# Changing a minibinder against a Streptomyces epimerase/dehydratase

The target was an NAD-dependent epimerase/dehydratase family protein from an unclassified Streptomyces.

Target sequence: MSTTRVMREGVSPVAAASVHYVTPGFLYGRPATTSMTGQWFAAAEAGHPVFYGDTEKRWSWVHVDDLAQAYVGILDNPAIVDGETFVIADEQRLRALDVPYAAVRAAGYTGEISLESAEAGGMMQMAADQDELVTSAKARRLLGLTPRRPSPTDAIDVHHRAWKAARPTG

Starting binder: SSEIERFFFKLAAEEAAEPLVEEIMERYGIDEESAKELAIENLVAILSAFNDSSPEEDREYFSSVLQ

The two are predicted to dock like this:
């Protein structure tokens, strides 16, 4: 029995034949310890922030609250979303380096960010070592996605305070 | 590869799980436990698009995340 079938039979508004693919941009916001921005805040406190790979690569980003909005849009629109693929991103054109630079400054780090090869950062950094510019026009049209959060750099101080408040104290 | 994509997707879904519950509560006007059930099934359904997915394991995982 598939989760999709159970959902169609009255467990959830998501249709049973809803096999849909949601591709998020790079995440930021909220005090999650696994977010990209959270990792850079932690590295700034350690005094050795590192950026891996091409300094000119550009990524699309998504705030976790906006991603959640899109997921609810899938719940609201099961017949429309069945078999569809959605990209959920704010369509920012920031360099991937701009975000850690803002993050470490917000955390009070005044040194330089060390530049290393993507290979030195491991498999995930190698996979991300390219332009990742996407559009969420389909999600805005079909899911009613209305991004409510500013870019990762515009509100970086807010994200830093939330991260700091949520982390364990030593 | 599909393994790496699933990892990133699952990481994103874990991060969005609590905000998803909040959005469901506000949108549908239901209590937290009911919203958690909908959120878990929604995330499991979304993850089912991956070849390596296990709905039983994913359900268990998100239940733990939302406890």
């Amino acid at each position: 029995m598939s989760t999709t079938r159970v959902m169609r039979e009255g467990v959830s508004p998501v249709a049973a034949a809803s096999v849909h693919y949601v591709t998020p941009g790079f995440l930021y916001g909220r005090p999650a310890t696994t977010s990209m921005t959270g990792q850079w805040f932690a590295a700034a406190e350690a005094g050795h922030p590192v950026f891996y790979g091409d300094t000119e690569k550009r990524w699309s980003w998504v705030h976790v609250d906006d991603l959640a909005q899109a997921y609810v849009g899938i719940l609201d629109n099961p017949a429309i979303v069945d078999g569809e693929t959605f990209v959920i991103a704010d369509e920012q054109r920031l360099r991937a380096l701009d975000v850690p630079y803002a993050a470490v400054r917000a955390a009070g780090y005044t040194g330089e960010i060390s530049l290393e090869s993507a290979e030195a950062g491991g498999m995930m950094q190698m996979a991300a070592d390219q332009d990742e510019l996407v559009t969420s026009a389909k999600a805005r049209r079909l899911l009613g996605l209305t991004p409510r959060r500013p870019s990762p750099t515009d509100a970086i101080d807010v994200h830093h305070r939330a991260w700091k408040a949520a982390r364990p104290t030593g | 590869s599909s393994e790496i994509e699933r990892f990133f997707f699952k990481l994103a879904a874990e991060e969005a799980a609590e905000p998803l519950v909040e959005e469901i509560m506000e949108r549908y006007g239901i209590d937290e436990e009911s919203a958690k059930e909908l959120a878990i099934e929604n995330l499991v359904a979304i993850l089912s698009a991956f070849n390596d997915s296990s709905p039983e394991e994913d359900r268990e995982y998100f239940s733990s995340v939302l406890q």

Nothing was measured at the bench; all structures and effects on binding were computed predictions.

## Round 1: I to Y at position 4, V to D at position 44

Swapped into the starting binder, the first template, these changes impaired predicted binding. On the binder's first helix, I4 had rested against target M123, and the larger Y4 also reached M124. On its second helix, V44 had no stable partner, and D44 only grazed target A16. The binder also shifted on the target, so the loss could not be traced to either side chain.

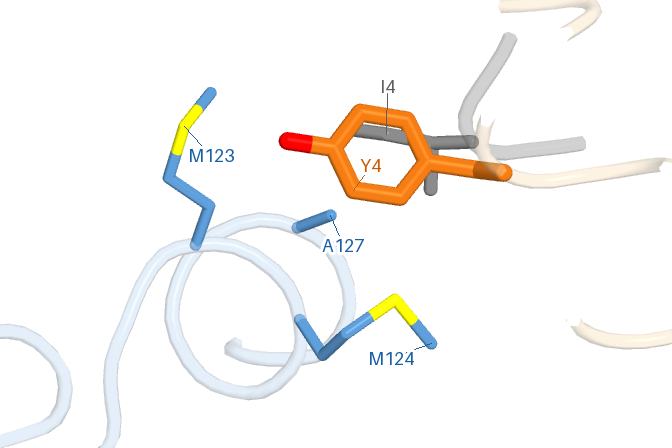
I to Y at position 4, with the old side chain gray, the new one orange, and target M123, M124 and A127 blue. Dashes in these pictures mark polar contacts in a single prediction; the description keeps to bonds found in a majority of the models.

## Round 2: P to Y at position 19, E to V at position 41

The predicted outcome was a loss of affinity. Binder Y19 kept proline's contacts with target R30 and V64 and added P31, while position 41 had no lasting contact before or after. The contacts did not explain the loss.

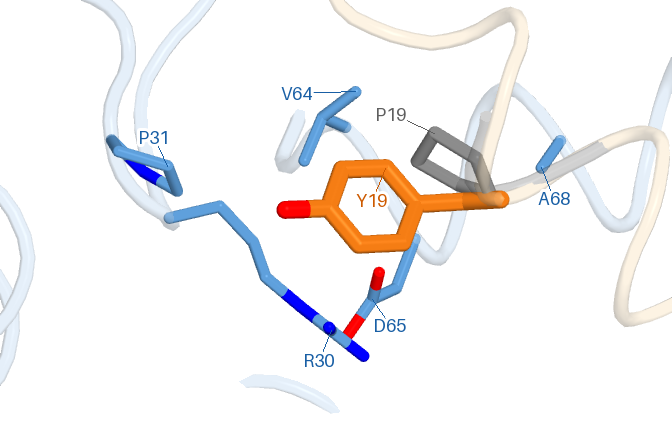
P to Y at position 19, with target R30, P31 and V64.

## Round 3: E to Q at positions 22 and 41

Per the model, this pair probably lowered affinity. Binder E22 had formed a salt bridge with target R30, which Q22 lost, and binder P19 also parted from R30. Binder Q41 merely brushed target S12. Glutamine has roughly glutamate's shape without its charge, so the missing attraction to R30 was a plausible cause.

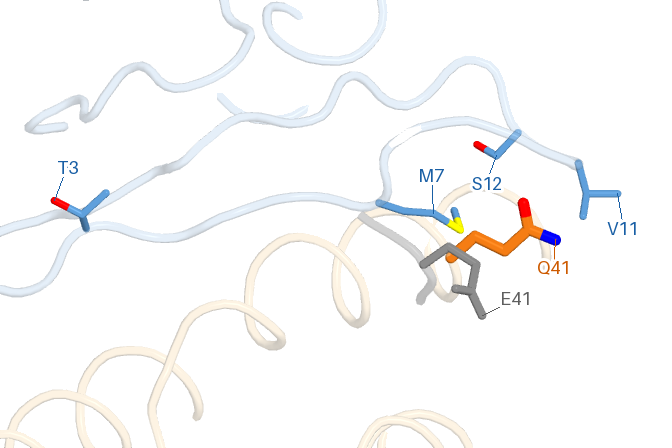
E to Q at position 41, with target M7, V11 and S12.

## Round 4: E to V at position 15, L to V at position 43

Applied to the template, these changes were predicted to be detrimental. Binder V15 still met target L27 but could not make glutamate's hydrogen bond to T34. Binder V43 lost leucine's contact with target Y71, as did binder A16 and I46 their own contacts there. The shorter side chain may have loosened the packing around that ring.

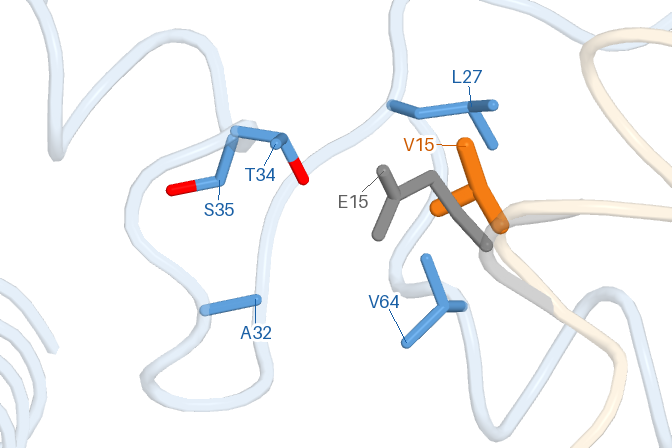
E to V at position 15, with target L27 and T34.

## Round 5: I to M at position 24, R to L at position 27

Placed in the template, this pair severely impaired predicted binding. Binder I24 had lain against target L75, while binder R27 had covered target V72 and formed a salt bridge with D76. The variant could not be placed reliably, leaving its contacts unknown. Leucine cannot pair with an acidic group, which may have contributed.

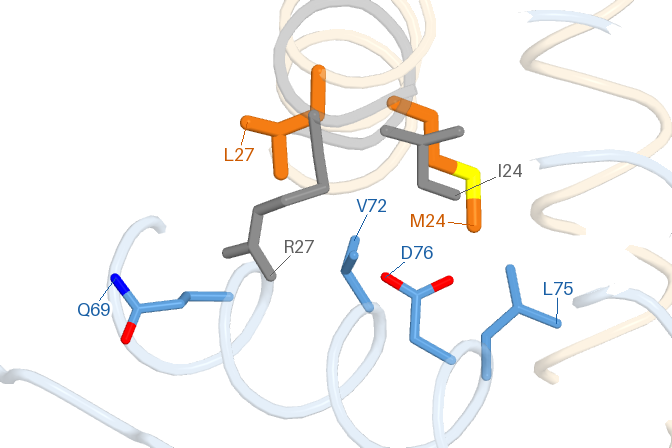
R to L at position 27 and I to M at position 24, with target V72, L75 and D76.

## Round 6: F to E at position 8, I to L at position 46

The computed outcome was a large loss of affinity, with no trustworthy model of the complex. Binder F8 had contacted target M124, and binder I46 had sat among target V22, Y71 and I74. A charge beside methionine could have been costly, as could leucine's different branching in a fitted hydrophobic site.

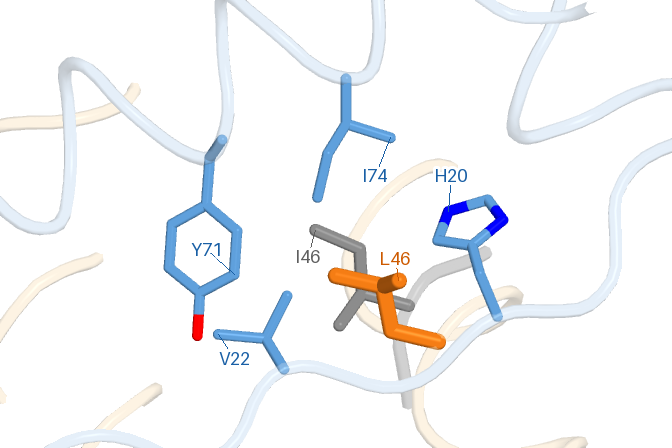
I to L at position 46, with target V22, Y71 and I74.

## Round 7: A to S at position 13, L to F at position 20

According to the model, these changes probably lowered affinity sharply. Binder A13 had just reached target Y71, and binder L20 had nestled against target Y71 and V72. The variant's position was uncertain. A rigid phenyl ring may have been too bulky there, although the more polar serine could also have mattered.

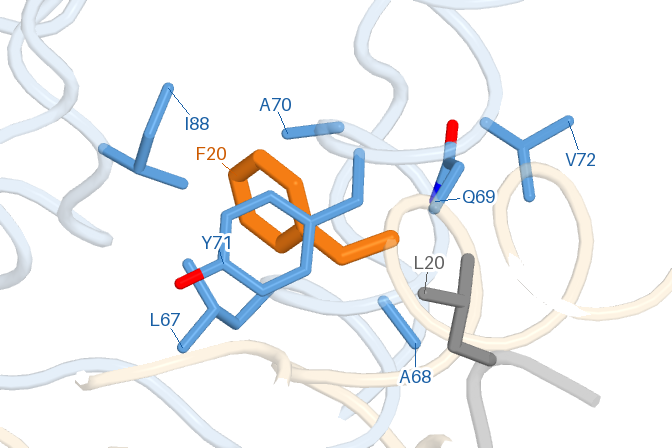
L to F at position 20, overlaid on the template's pose, with target A68, Y71 and V72.

## Round 8: E to K at position 15, E to W at position 41

In this binder, the pair was predicted to be neutral, and it was not kept. Binder K15 traded contact with target L27 for P31 and hydrogen-bonded to both the side chain and backbone of T34. Binder W41 found no steady partner. Position 15 thus seemed able to serve T34 with either charge.

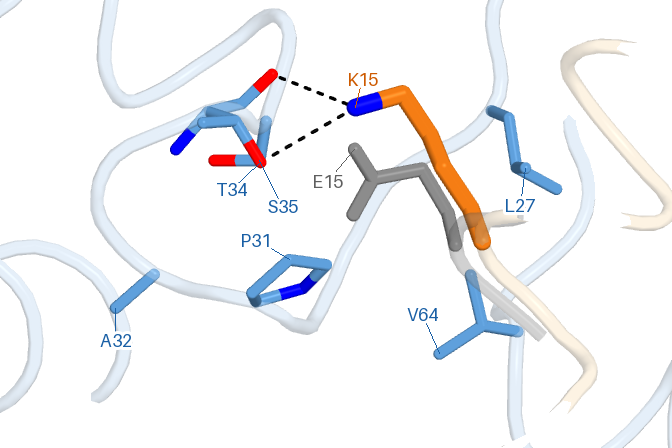
E to K at position 15, with target L27, P31 and T34.

## Round 9: Y to L at position 28, L to M at position 38

Introduced into the template, these changes greatly weakened modelled binding, and no dependable arrangement emerged. Binder Y28 had leaned on target D76 and hydrogen-bonded to it, whereas binder L38 had no consistent contact. Leucine lacks tyrosine's hydroxyl, making position 28 the likelier cause.

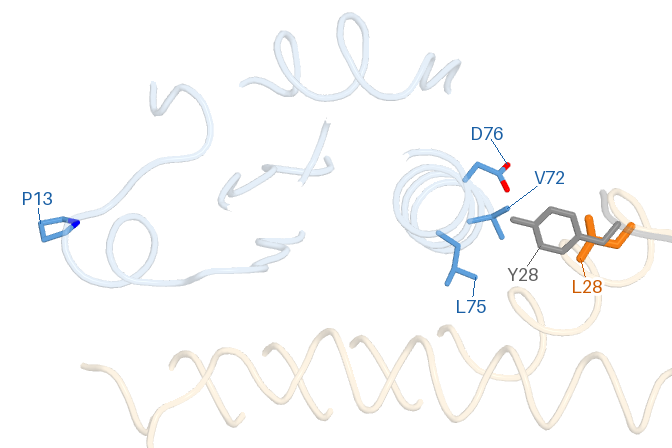
Y to L at position 28, with target V72, L75 and D76.

## Round 10: L to W at position 20, R to Q at position 59

The prediction was a steep loss of affinity, without a reliable placement. Binder R59, on the third helix, had not engaged the target steadily. Tryptophan put a still larger ring than in round 7 where binder L20 had met target Y71 and V72. The two rounds suggested limited room, though neither changed position 20 alone.

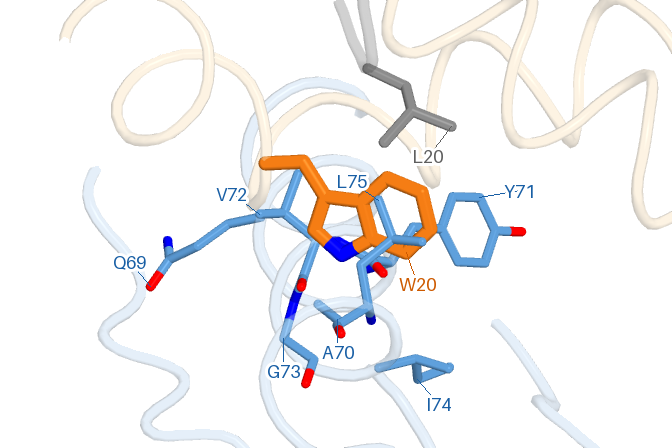
L to W at position 20, overlaid on the template's pose, with target Y71, V72 and L75.

## Round 11: A to I at position 12, L to E at position 38

Per the model, this pair probably reduced affinity greatly, and the new contacts could not be read. Binder A12 had fitted against target P24 and L27. Isoleucine may have crowded that close approach, or the charge at binder position 38 may have disturbed its surroundings.

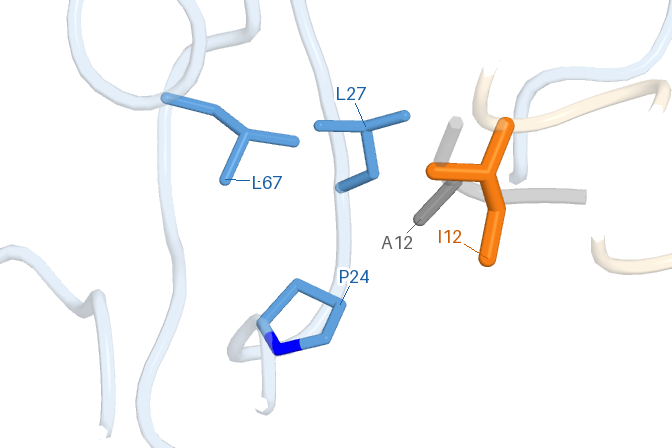
A to I at position 12, with target P24, L27 and L67.

## Round 12: F to N at position 9, V to A at position 44

Applied together, these changes were predicted to benefit binding, and the variant became the template. Binder F9 had pressed against target V22 and P24, which N9 only skimmed. Position 44 still had no stable target contact, while binder E15 gained packing against target T34. The contacts offered little explanation; a smaller residue 9 may have eased the fit, or alanine may have stabilized the second helix.

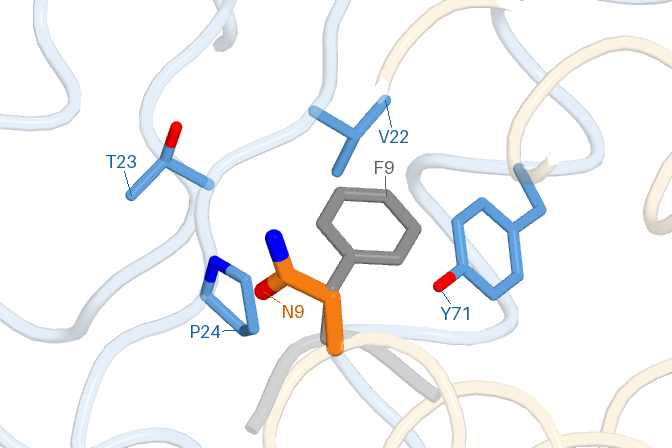
F to N at position 9, with target V22 and P24.

## Round 13: E to Q at position 15, N to F at position 42

Swapped into the new template, this pair boosted predicted binding, and both changes were carried forward. Binder N42 had touched target L75 and hydrogen-bonded to the backbone of Y71. F42 gave up that bond but spread across target P13, A16, Y71, I74 and L75. Binder L38 gained target P13, while binder I46 lost I74.

Binder Q15 made a hydrogen bond to target T34 in place of glutamate's packing with L27, A32 and T34. Covering a hydrophobic patch with the F42 ring was the likelier source of the gain, but it was not tested alone.

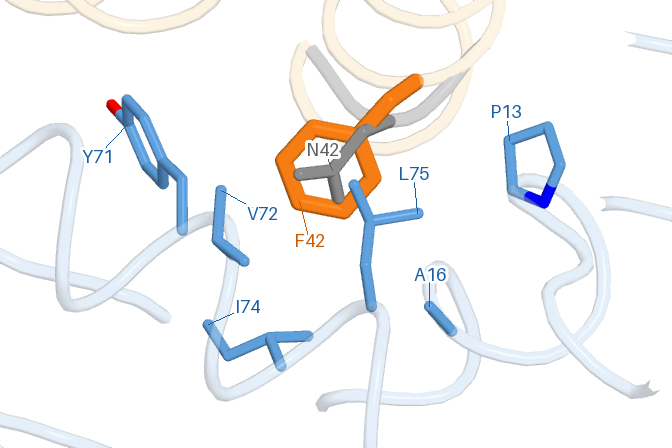
N to F at position 42, with target P13, A16, Y71, I74 and L75.

## Round 14: E to A at position 5, Y to Q at position 28

The predicted outcome was a large drop in affinity. Binder E5 had lain against target Y21 and hydrogen-bonded to it, and A5 did neither. Binder Y28 had contacted target V11 and D76, with a hydrogen bond to the latter, whereas Q28 only grazed R8 and D76. Binder L38 lost target P13, although binder A12 gained P24. Anchors near both ends of the first helix had apparently weakened together.

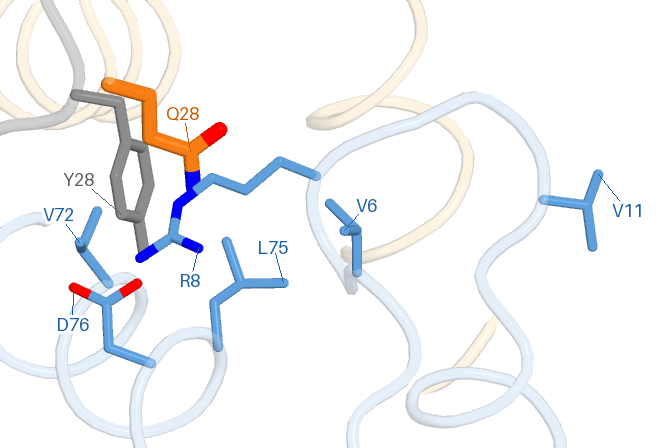
Y to Q at position 28, with target R8, V11 and D76.

## Round 15: F to M at positions 8 and 50

By the model's estimate, these changes probably left affinity about the same, and the template stayed. Binder M8 kept the contact with target M124. Binder M50 retained target Y21 and V22 but gave up V19 and H20. Elsewhere, binder A45 gained target A17 and binder I46 lost Y71. Flexible, nonpolar methionine seemed an adequate substitute for the rings.

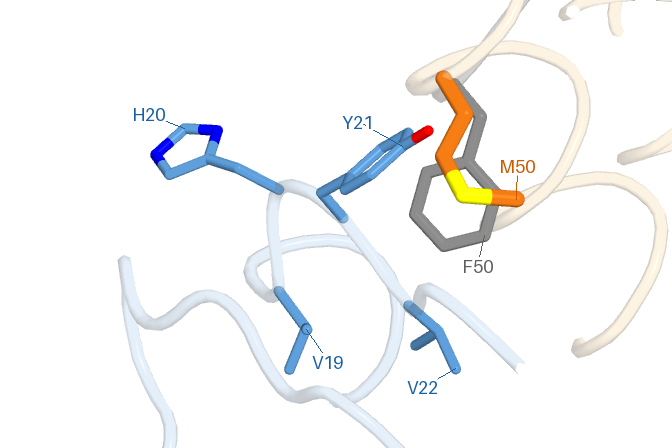
F to M at position 50, with target V19, H20, Y21 and V22.

## Round 16: P to A at position 19, F to M at position 50

Applied to the template, this pair was predicted to be beneficial, and it was kept. Binder P19 had rested on target R30 and V64, while A19 only lightly met those residues, D65 and A68. Binder M50 again held target Y21 and V22, and binder A12 and Q15 gained target P24 and P31, respectively.

Proline interrupts a helix's backbone hydrogen bonds, so alanine may have let the first helix settle better. Removing proline had not sufficed in round 2, so small size perhaps mattered too. M50 could also have contributed, since neither change was tried alone.

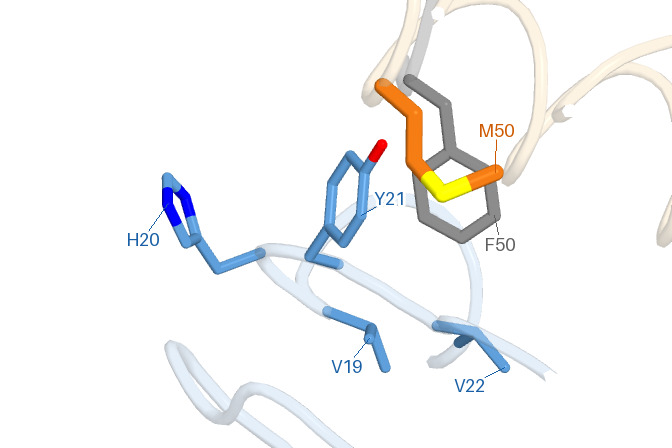
F to M at position 50, shown beside target V19, H20, Y21 and V22.

## The resulting design and the target's preferences

The round 16 variant was the best overall and was predicted to bind far better than the start. It carried F to N at position 9, E to Q at position 15, P to A at position 19, N to F at position 42, V to A at position 44 and F to M at position 50.

Final binder: SSEIERFFNKLAAEQAAEALVEEIMERYGIDEESAKELAIEFLAAILSAMNDSSPEEDREYFSSVLQ

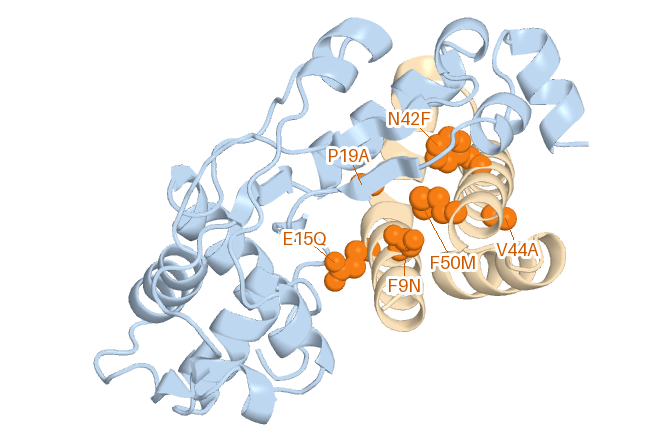
The final complex, with the target pale blue, the binder pale orange and the side chains that differ from the start as orange spheres.

The predictions favored a hydrophobic center over the target helix bearing Y71, I74 and L75, supplied by binder A16, L20, I24, L38, L43 and aromatic F42. They also favored nonpolar binder residues at positions 4, 7 and 8 against target M124, and at position 50 against target Y21 and V22.

Around that center, the favored design paired binder E18 and E22 with target R30, binder E23 with target R148, and binder R27 and Y28 with target D76. Binder E5 and N9 hydrogen-bonded to target Y21. A long polar side chain suited position 15, and alanine suited positions 12, 19 and 44.

Because every change came paired with another, the cautions remained inferences. The predictions argued against bulk at binder positions 12 and 19, aromatic rings at 20, shortening L43, placing a charge at 8, and removing the charged or hydrogen-bonding partners of target Y21, R30 and D76.